Student: The target is Csm2, a CRISPR system Cms protein from Gammaproteobacteria, though this sequence may be just one domain of it: MNTQEINLKKMSPDLLSDFAEKLAENLKKNKNTNKQTQIRKFYDELSMWNNKVQFSKDKQSEYEKNAIFIKMMKAKVAYAAARKSGGNYLVSEDFKNFFDELITQIEDCETLKNAKLFMEAVMGYCKYFEEKNKNR

The starting design is an 80-residue minibinder: GPSEESMRELADFYKREFNEAKQEFLEEGEPKLDDFEDEKEALLNIISALIVLSDSEAFKEELRQMYEAYKQEFEEIVNQ

Predicted structure:
């Protein structure tokens, strides 16, 4: 999977639509990894930091205070990609590479907001494909 | 550096995830054990990281006690 198309400084309609959908379809190909309960955890933590930052009086200052915790999510996703439950990895290498690139591109309060927005689009399509795959 | 408030918010996020997985395990049993164990490991790992990051010996000690309490709670529940 090619993460070079992700650019949180230049969000485009195609990134939030066609690319997010293609990514989600690929992530949901294997029913035994990237389950919604596992990947939503990363979305929820990212969303928690974005809410804290965006609702503060000084968004950039609040981002800077918490940047270490935001960046620690890279280690968390790497751990999840190496950890097995029932013989299956919790998240795929593709999910790890996608999420790692997303966090890497966060460098201020605006790119944090855009990371959350992109992750939200991906999660929506992941849910769509999960439901679609159940009905086949 | 990160504030104690932010550290507590992060710990609280993982405590909620642990408690949700615990309740599902208590209600449904073994099909939920792997999820409960995963949330226990995630919580213990974040507490360990916060111990390293805290500048307060009082908060470090609080976090060490929290670590042992959740580890023991998990073991008691699954070994019952």
């Amino acid at each position: 999977m090619n993460t070079q198309e992700i650019n949180l400084k230049k969000m485009s309609p195609d990134l939030l639509s066609d690319f997010a959908e293609k990514l989600a379809e690929n992530l949901k190909k294997n029913k035994n990894t990237n389950k919604q309960t596992q990947i939503r955890k990363f979305y929820d933590e990212l969303s928690m930091w974005n809410n804290k930052v965006q609702f503060s009086k000084d968004k950039q200052s609040e981002y800077e205070k918490n940047a270490i915790f935001i960046k620690m999510m890279k280690a968390k996703v790497a751990y999840a990609a190496a950890r097995k439950s029932g013989g299956n990895y919790l998240v795929s290498e593709d999910f790890k590479n996608f999420f790692d690139e997303l966090i890497t591109q966060i460098e201020d309060c605006e790119t944090l907001k855009n990371a959350k927005l992109f992750m939200e689009a991906v999660m929506g399509y992941c849910k769509y494909f999960e439901e679609k795959n159940k009905n086949r | 550096g990160p504030s104690e408030e932010s550290m507590r918010e992060l710990a609280d996020f993982y405590k909620r995830e642990f408690n949700e997985a615990k309740q599902e395990f208590l209600e449904e049993g073994e099909p939920k054990l792997d999820d409960f164990e995963d949330e226990k490991e995630a919580l213990l790992n974040i507490i360990s990281a916060l111990i390293v990051l805290s500048d307060s010996e009082a908060f470090k000690e609080e976090l060490r006690q929290m670590y042992e309490a959740y580890k023991q709670e998990f073991e008691e529940i699954v070994n019952q």

Where on the target does it sit?

Tutor: It lays two helices against a mostly helical surface with an adjoining loop, where aromatic and charged side chains mix. The structures are computed, and every statement about binding is a prediction from a modeled interface, not a measurement.

Student: The first mutant is L53K. In the binder's second helix, Leu53 rests against the target's Phe69 and Met72. What does lysine do there?

Tutor: It underperforms the starting design in silico and is not kept. The model cannot place this mutant with confidence, but a charged group is probably unwelcome beside those nonpolar side chains.

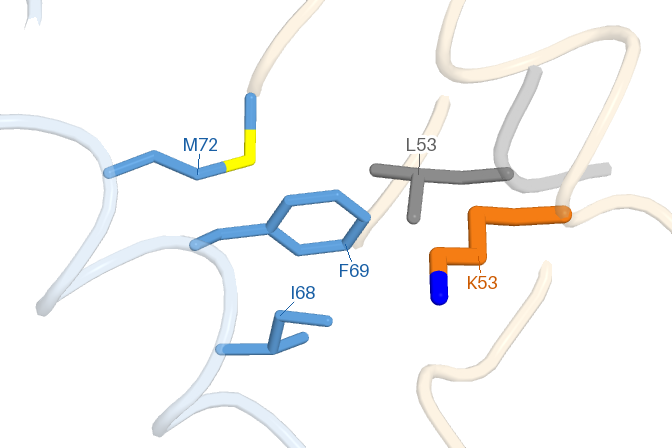
L53K, with the old side chain in gray, the new one in orange, and the target's Ile68, Phe69 and Met72 in blue. Only one of the repeated predictions is pictured each time, with dashes for its possible hydrogen bonds; the text follows the consensus of the predictions, so the two can differ.

Student: In the first helix, the binder's Glu9 lies against the target's Lys52 and forms a salt bridge with it. What about E9S?

Tutor: Computed binding goes down sharply, so Glu9 stays. No reliable pose emerges. Serine is short and neutral, so the likely cost is the lost charge pair.

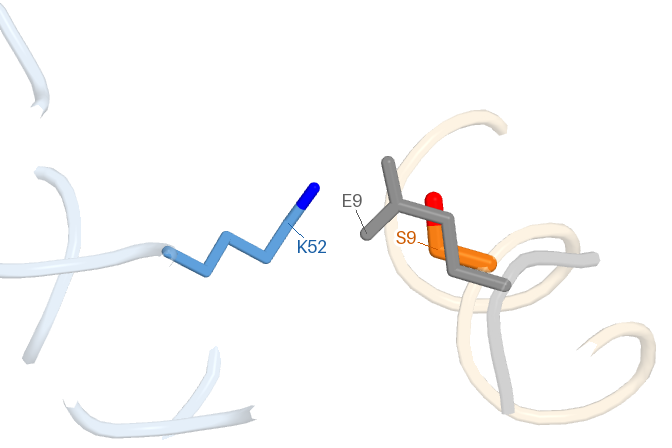
E9S beside the target's Lys52.

Student: Leu50, on the binder's second helix, contacts the target's Phe69. How does L50W fare?

Tutor: It is far less likely to bind, by the model, and is dropped. There is no trustworthy structure to inspect, though the large indole ring may not fit where leucine does.

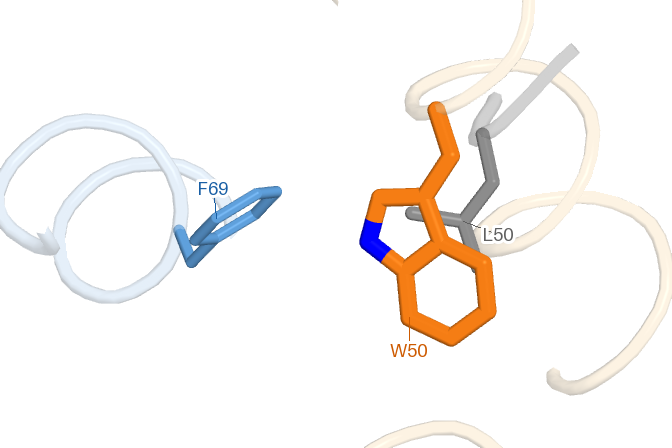
L50W beside the target's Phe69.

Student: E9K returns to the binder's Glu9, the salt-bridge partner of the target's Lys52. What happens?

Tutor: This mutant underperforms the starting design by a wide margin in silico and is set aside. Its placement is uncertain, but reversing the charge presumably turns attraction into repulsion.

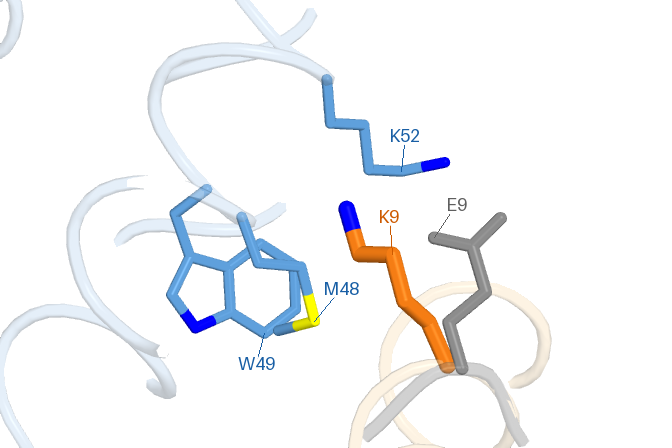
E9K laid onto the earlier design's pose, with the target's Met48, Trp49 and Lys52.

Student: Glu17, in the binder's first helix, sits near the target's Asp44, which is also negative. What does E17L do?

Tutor: Computed binding goes up, making this the best design so far. Leu17 only grazes the target's Lys41 and Lys76. Relief of charge repulsion probably contributes, and leucine may also suit the hydrocarbon stems of those lysines.

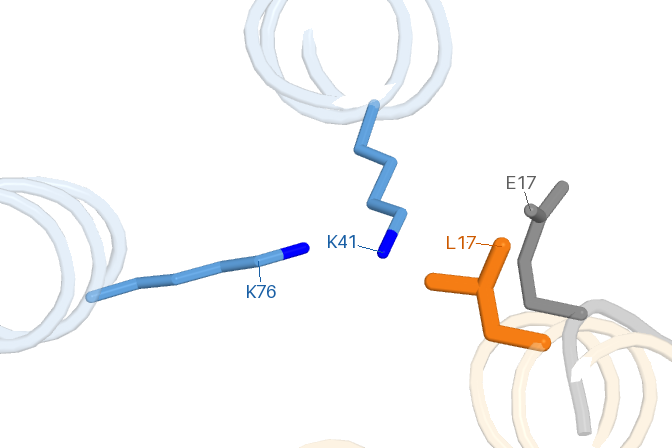
E17L with the target's Lys41 and Lys76.

Student: With Leu17 in place, next is S6Y. The binder's Ser6, in the first helix, touches the target's Trp49 and hydrogen bonds to its Asn66.

Tutor: Computed binding falls steeply, and Ser6 is retained. The model settles on no dependable arrangement. Tyrosine plausibly crowds a spot sized for a small residue, with its hydroxyl too far out to make the same hydrogen bond.

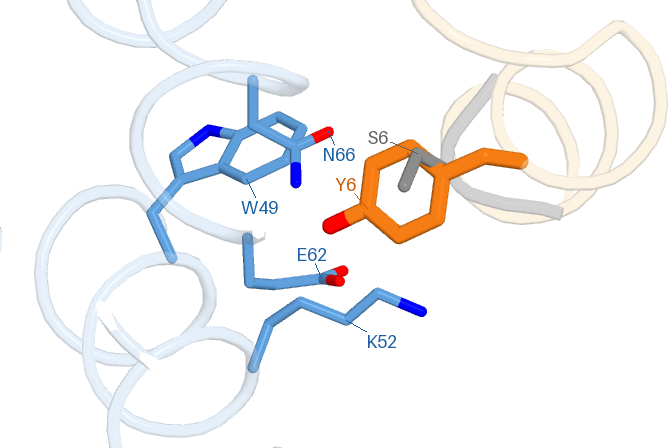
S6Y among the target's Trp49, Lys52, Glu62 and Asn66.

Student: Further along that helix, the binder's Phe13 lies across the target's Asp44, Glu45 and Met48. And F13M?

Tutor: It underperforms in silico, so phenylalanine remains. Met13 keeps the target's Glu45 and Met48 but loses Asp44, while the binder's Leu10 picks up contact with Glu45. A broad, rigid ring seems to cover this surface better than a flexible chain.

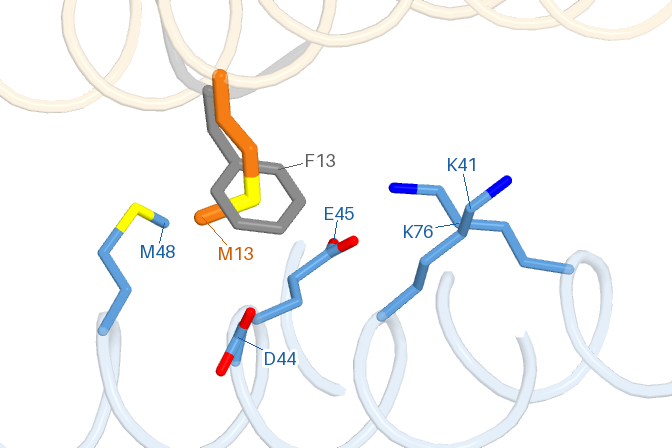
F13M with the target's Lys41, Asp44, Glu45, Met48 and Lys76.

Student: Gly1, in the binder's opening loop, just brushes the target's Lys65. Does G1S matter?

Tutor: Computed binding is essentially unchanged, and the edit is not carried forward. Serine makes the same glancing contact, which suggests that this end contributes little.

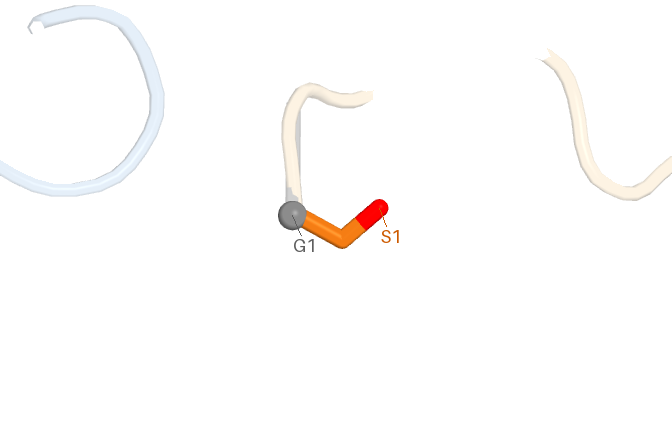
G1S, with no target residue near enough to be drawn.

Student: In the best design so far, Leu53 meets the target's Ile68 and Phe69. What comes of L53G?

Tutor: By the model, that mutant is much less likely to bind, so it is discarded. Gly53 has no lasting contact with the target, although the binder's Ala49 now reaches the target's Met72. Glycine removes nonpolar packing and tends to loosen helices, and either effect could be responsible.

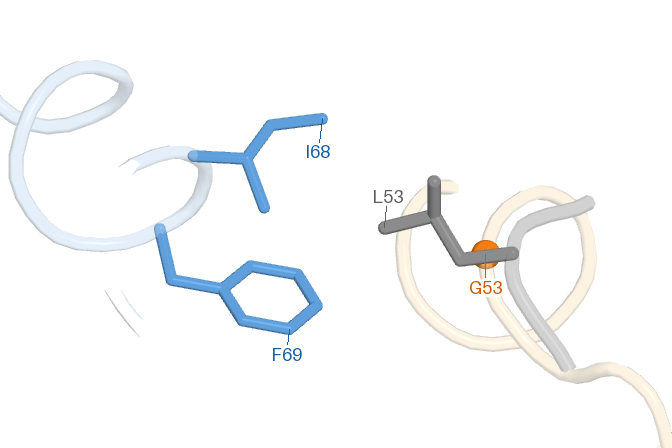
L53G with the target's Ile68 and Phe69.

Student: Ile46, in the binder's second helix, makes only faint contact with the target's Met72. How about I46T?

Tutor: It outperforms the best design so far in silico and takes its place. Thr46 lightly touches the target's Lys76. Elsewhere, the binder's Ser6 and Leu10 gain contact with the target's Phe69 and Glu45 respectively, and the binder's Asp38 hydrogen bonds to the target's Ser85. A smaller, more polar residue may let the helices settle differently, but its own contacts do not explain the gain.

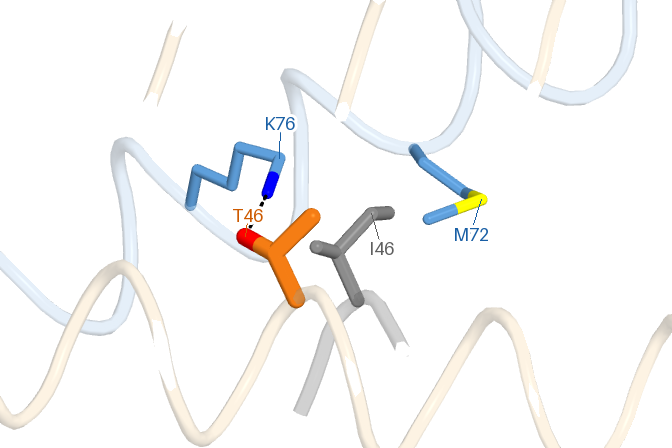
I46T with the target's Met72 and Lys76.

Student: The binder's Glu5, in the first helix, also forms a salt bridge with the target's Lys52. What does E5D change?

Tutor: Computed binding holds about level, and Glu5 stays. Aspartate preserves the bridge, so either acid appears to serve, although the hydrogen bond from the binder's Asp38 to the target's Ser85 disappears.

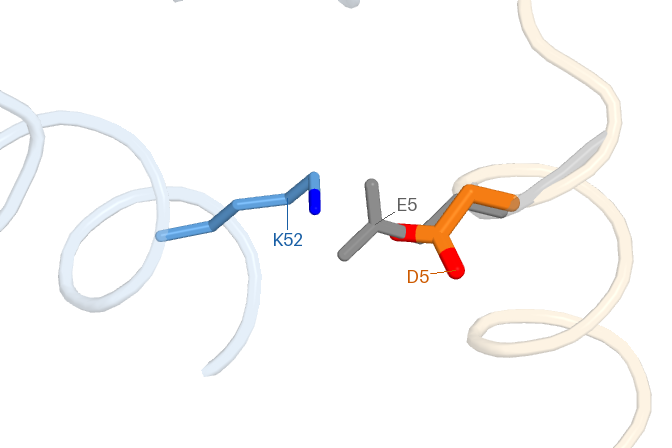
E5D beside the target's Lys52.

Student: The binder's Leu17 now leans on the target's Lys41. What is predicted for L17Q?

Tutor: Computed binding goes down, so leucine is kept. Gln17 scarcely reaches Lys41. The binder's Leu10 also loses the target's Glu45, and the binder's Asp38 loses the target's Ser85 and Leu90. Since glutamine is uncharged too, leucine's nonpolar character probably adds something beyond removing a negative charge.

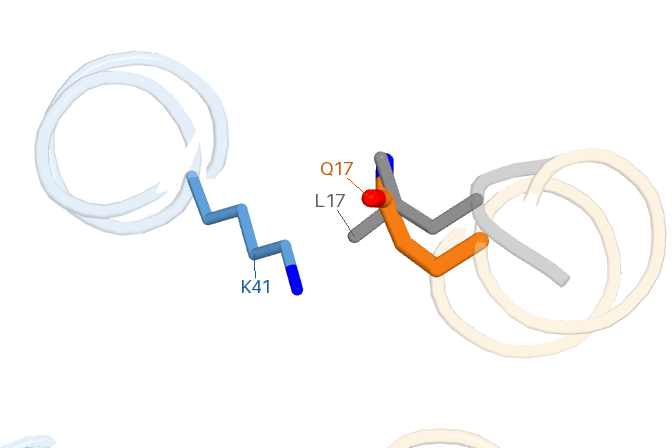
L17Q beside the target's Lys41.

Student: From the second helix, the binder's Glu39 lies against that same Lys41 and pairs with its charge. What about E39N?

Tutor: The mutant is about as likely to bind, by the model, and is not adopted. Asn39 hardly contacts Lys41, and the target's Ser85 switches its hydrogen bond from the binder's Asp38 to the binder's Asp34. This salt bridge seems dispensable, perhaps because water competes for both charges.

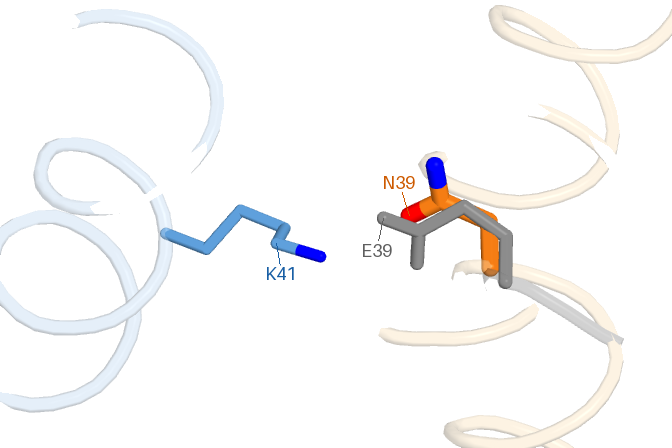
E39N beside the target's Lys41.

Student: Next door, the binder's Asp38 faces the target's loop, with a salt bridge to Arg83, a hydrogen bond to Ser85 and contact with Leu90. How does D38Y do?

Tutor: It is more likely to bind, by the model, and becomes the best design so far. Tyr38 nestles against the target's Tyr79, Ala80, Arg83 and Leu90. The target's Ser85 now touches the binder's Asp34 and hydrogen bonds to the binder's Asp35, while the contacts that the binder's Ser6 and Leu10 gained with I46T are lost. Broad packing by the ring probably outweighs the polar bonds given up.

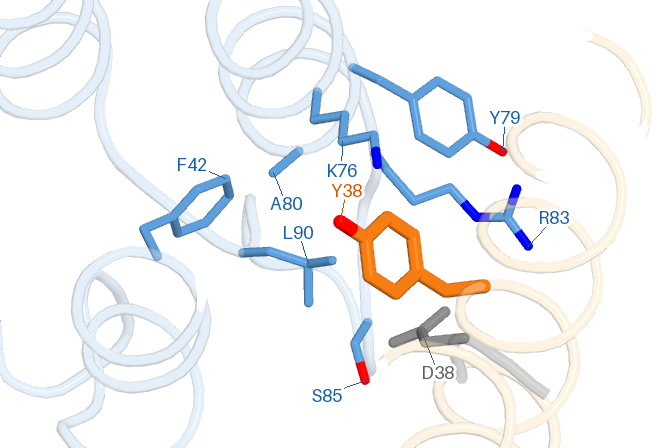
D38Y among the target's Tyr79, Ala80, Arg83, Ser85, Leu90 and their neighbors.

Student: One helical turn along, the binder's Ala42 has no consistent contact with the target. What follows from A42M?

Tutor: Computed binding goes up, and the edit is carried forward. Met42 reaches the target's Lys76 and Tyr79. The binder's Glu37 gains contact with the target's Arg83, and the binder's Tyr38 hydrogen bonds to the target's Gln38, though a hydrogen bond from the binder's Thr46 to the target's Lys76 is lost. The longer nonpolar chain likely fills space that alanine leaves empty.

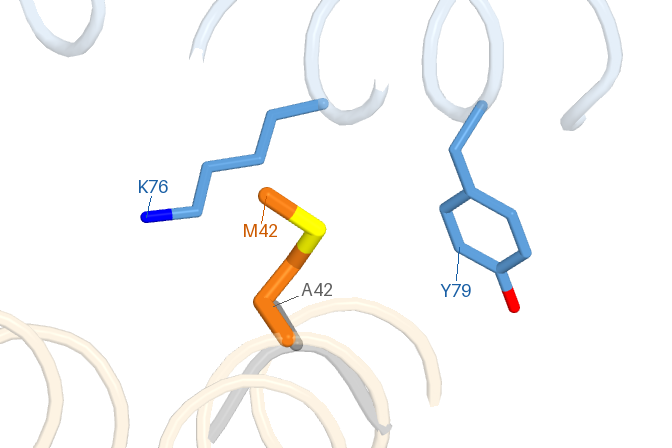
A42M with the target's Lys76 and Tyr79.

Student: Then comes D35E, in the same helix, where the binder's Asp35 hydrogen bonds to the target's Ser85.

Tutor: It performs much the same in silico, so Asp35 remains. Glu35 only skims Ser85, and the binder's Glu37 no longer lies against the target's Arg83. Those contacts apparently count for little.

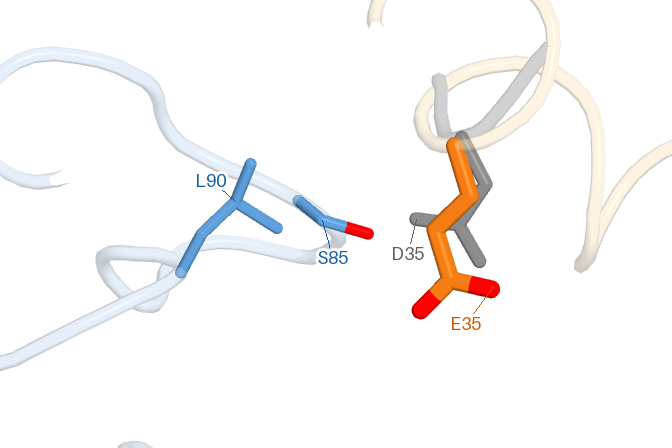
D35E with the target's Ser85 and Leu90.

Student: The binder's Leu53 still sits against the target's Ile68 and Phe69. What does L53V give?

Tutor: There is no clear change in computed binding, and leucine stays. Val53 keeps only Phe69, while the binder's Pro2 picks up Ile68. The binder's Ser6 shifts from the target's Trp49 to its Lys52, which it touches and hydrogen bonds to. Set beside lysine and glycine, valine suggests that this position needs a nonpolar side chain, with some latitude in size.

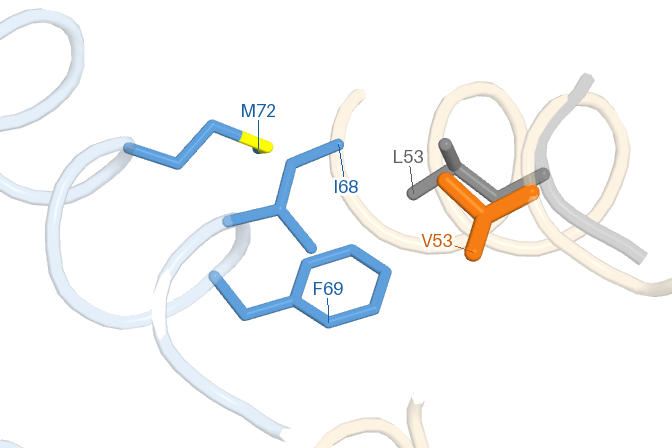
L53V with the target's Ile68, Phe69 and Met72.

Student: The binder's Tyr38 hydrogen bonds to the target's Gln38 and contacts its Tyr79, Ala80, Arg83 and Leu90. How does Y38Q compare?

Tutor: It underperforms the best design so far in silico, so tyrosine is retained. The new glutamine hydrogen bonds to the target's Lys41 and keeps Arg83 and Leu90, but loses the other partners. The bond from the binder's Asp35 to the target's Ser85 goes too. A different hydrogen bond seemingly cannot replace the ring's coverage.

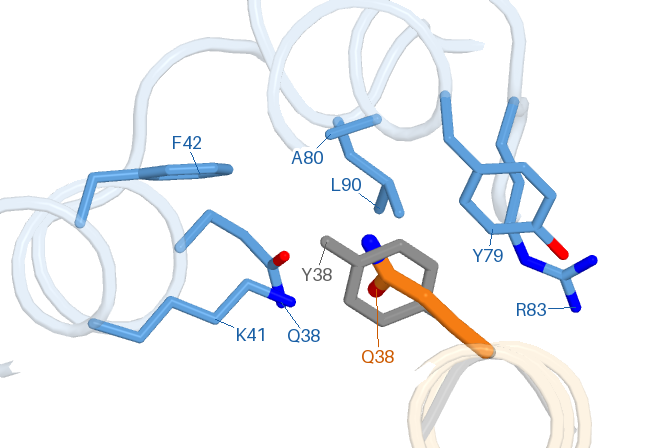
Y38Q among the target's Gln38, Lys41, Phe42, Tyr79, Ala80, Arg83 and Leu90.

Student: And E9D? The binder's Glu9 still lies along the target's Lys52 in a salt bridge.

Tutor: Computed binding stays about where it is, and Glu9 is kept. Asp9 gives up the packing but holds the bridge. Together with the serine and lysine mutants, that points to negative charge mattering more than length.

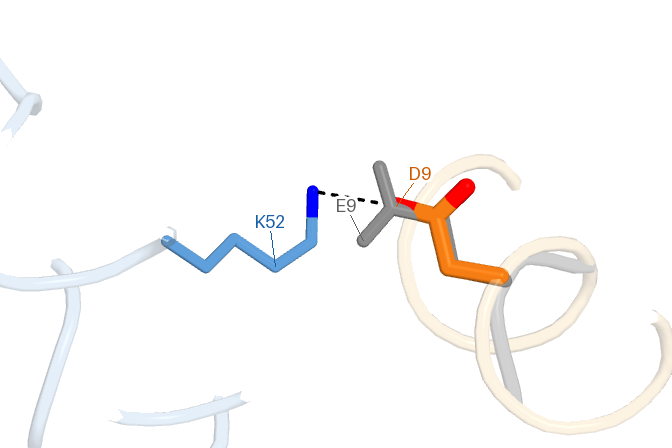
E9D beside the target's Lys52.

Student: Which design comes out best overall?

Tutor: The one carrying E17L, D38Y, A42M and I46T, which far outperforms the starting design in silico and has a confidently predicted interface. Its sequence is: GPSEESMRELADFYKRLFNEAKQEFLEEGEPKLDDFEYEKEMLLNTISALIVLSDSEAFKEELRQMYEAYKQEFEEIVNQ

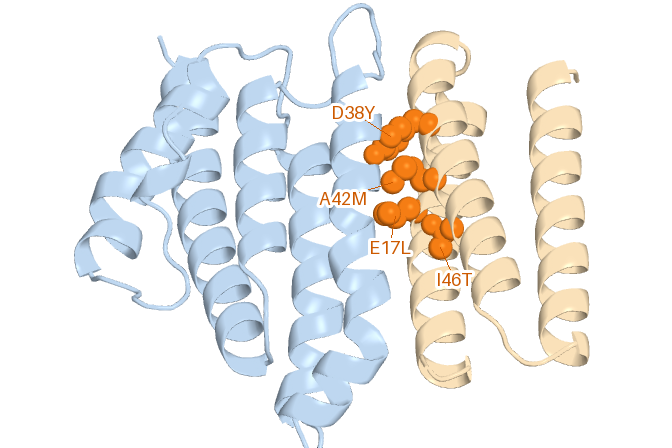
The final complex, with the target in pale blue, the binder in pale orange, and the side chains that differ from the start as orange spheres.

Student: So what does this target want from a binder?

Tutor: On the binder's first helix, the predictions favor an acid at position 9 for the target's Lys52, a small residue such as serine at 6, an aromatic ring at 13, and leucine at 17 beside the target's Lys41. The binder's Leu10 also covers the target's Trp49 and Phe69, and the binder's Tyr14 hydrogen bonds to the target's Glu45 and Lys76, though no mutant tests either position.

On the second helix, they favor tyrosine at 38 and methionine at 42 around the target's Tyr79, threonine over isoleucine at 46, and medium-sized nonpolar residues at 50 and 53 against the target's Phe69. The edits at binder positions 1, 5, 35 and 39 make little predicted difference.

The predictions disfavor removing or reversing the binder's charge at 9, putting bulky rings at 6 or 50, trading away the rings at 13 or 38, placing glutamate or glutamine at 17, and using lysine or glycine at 53.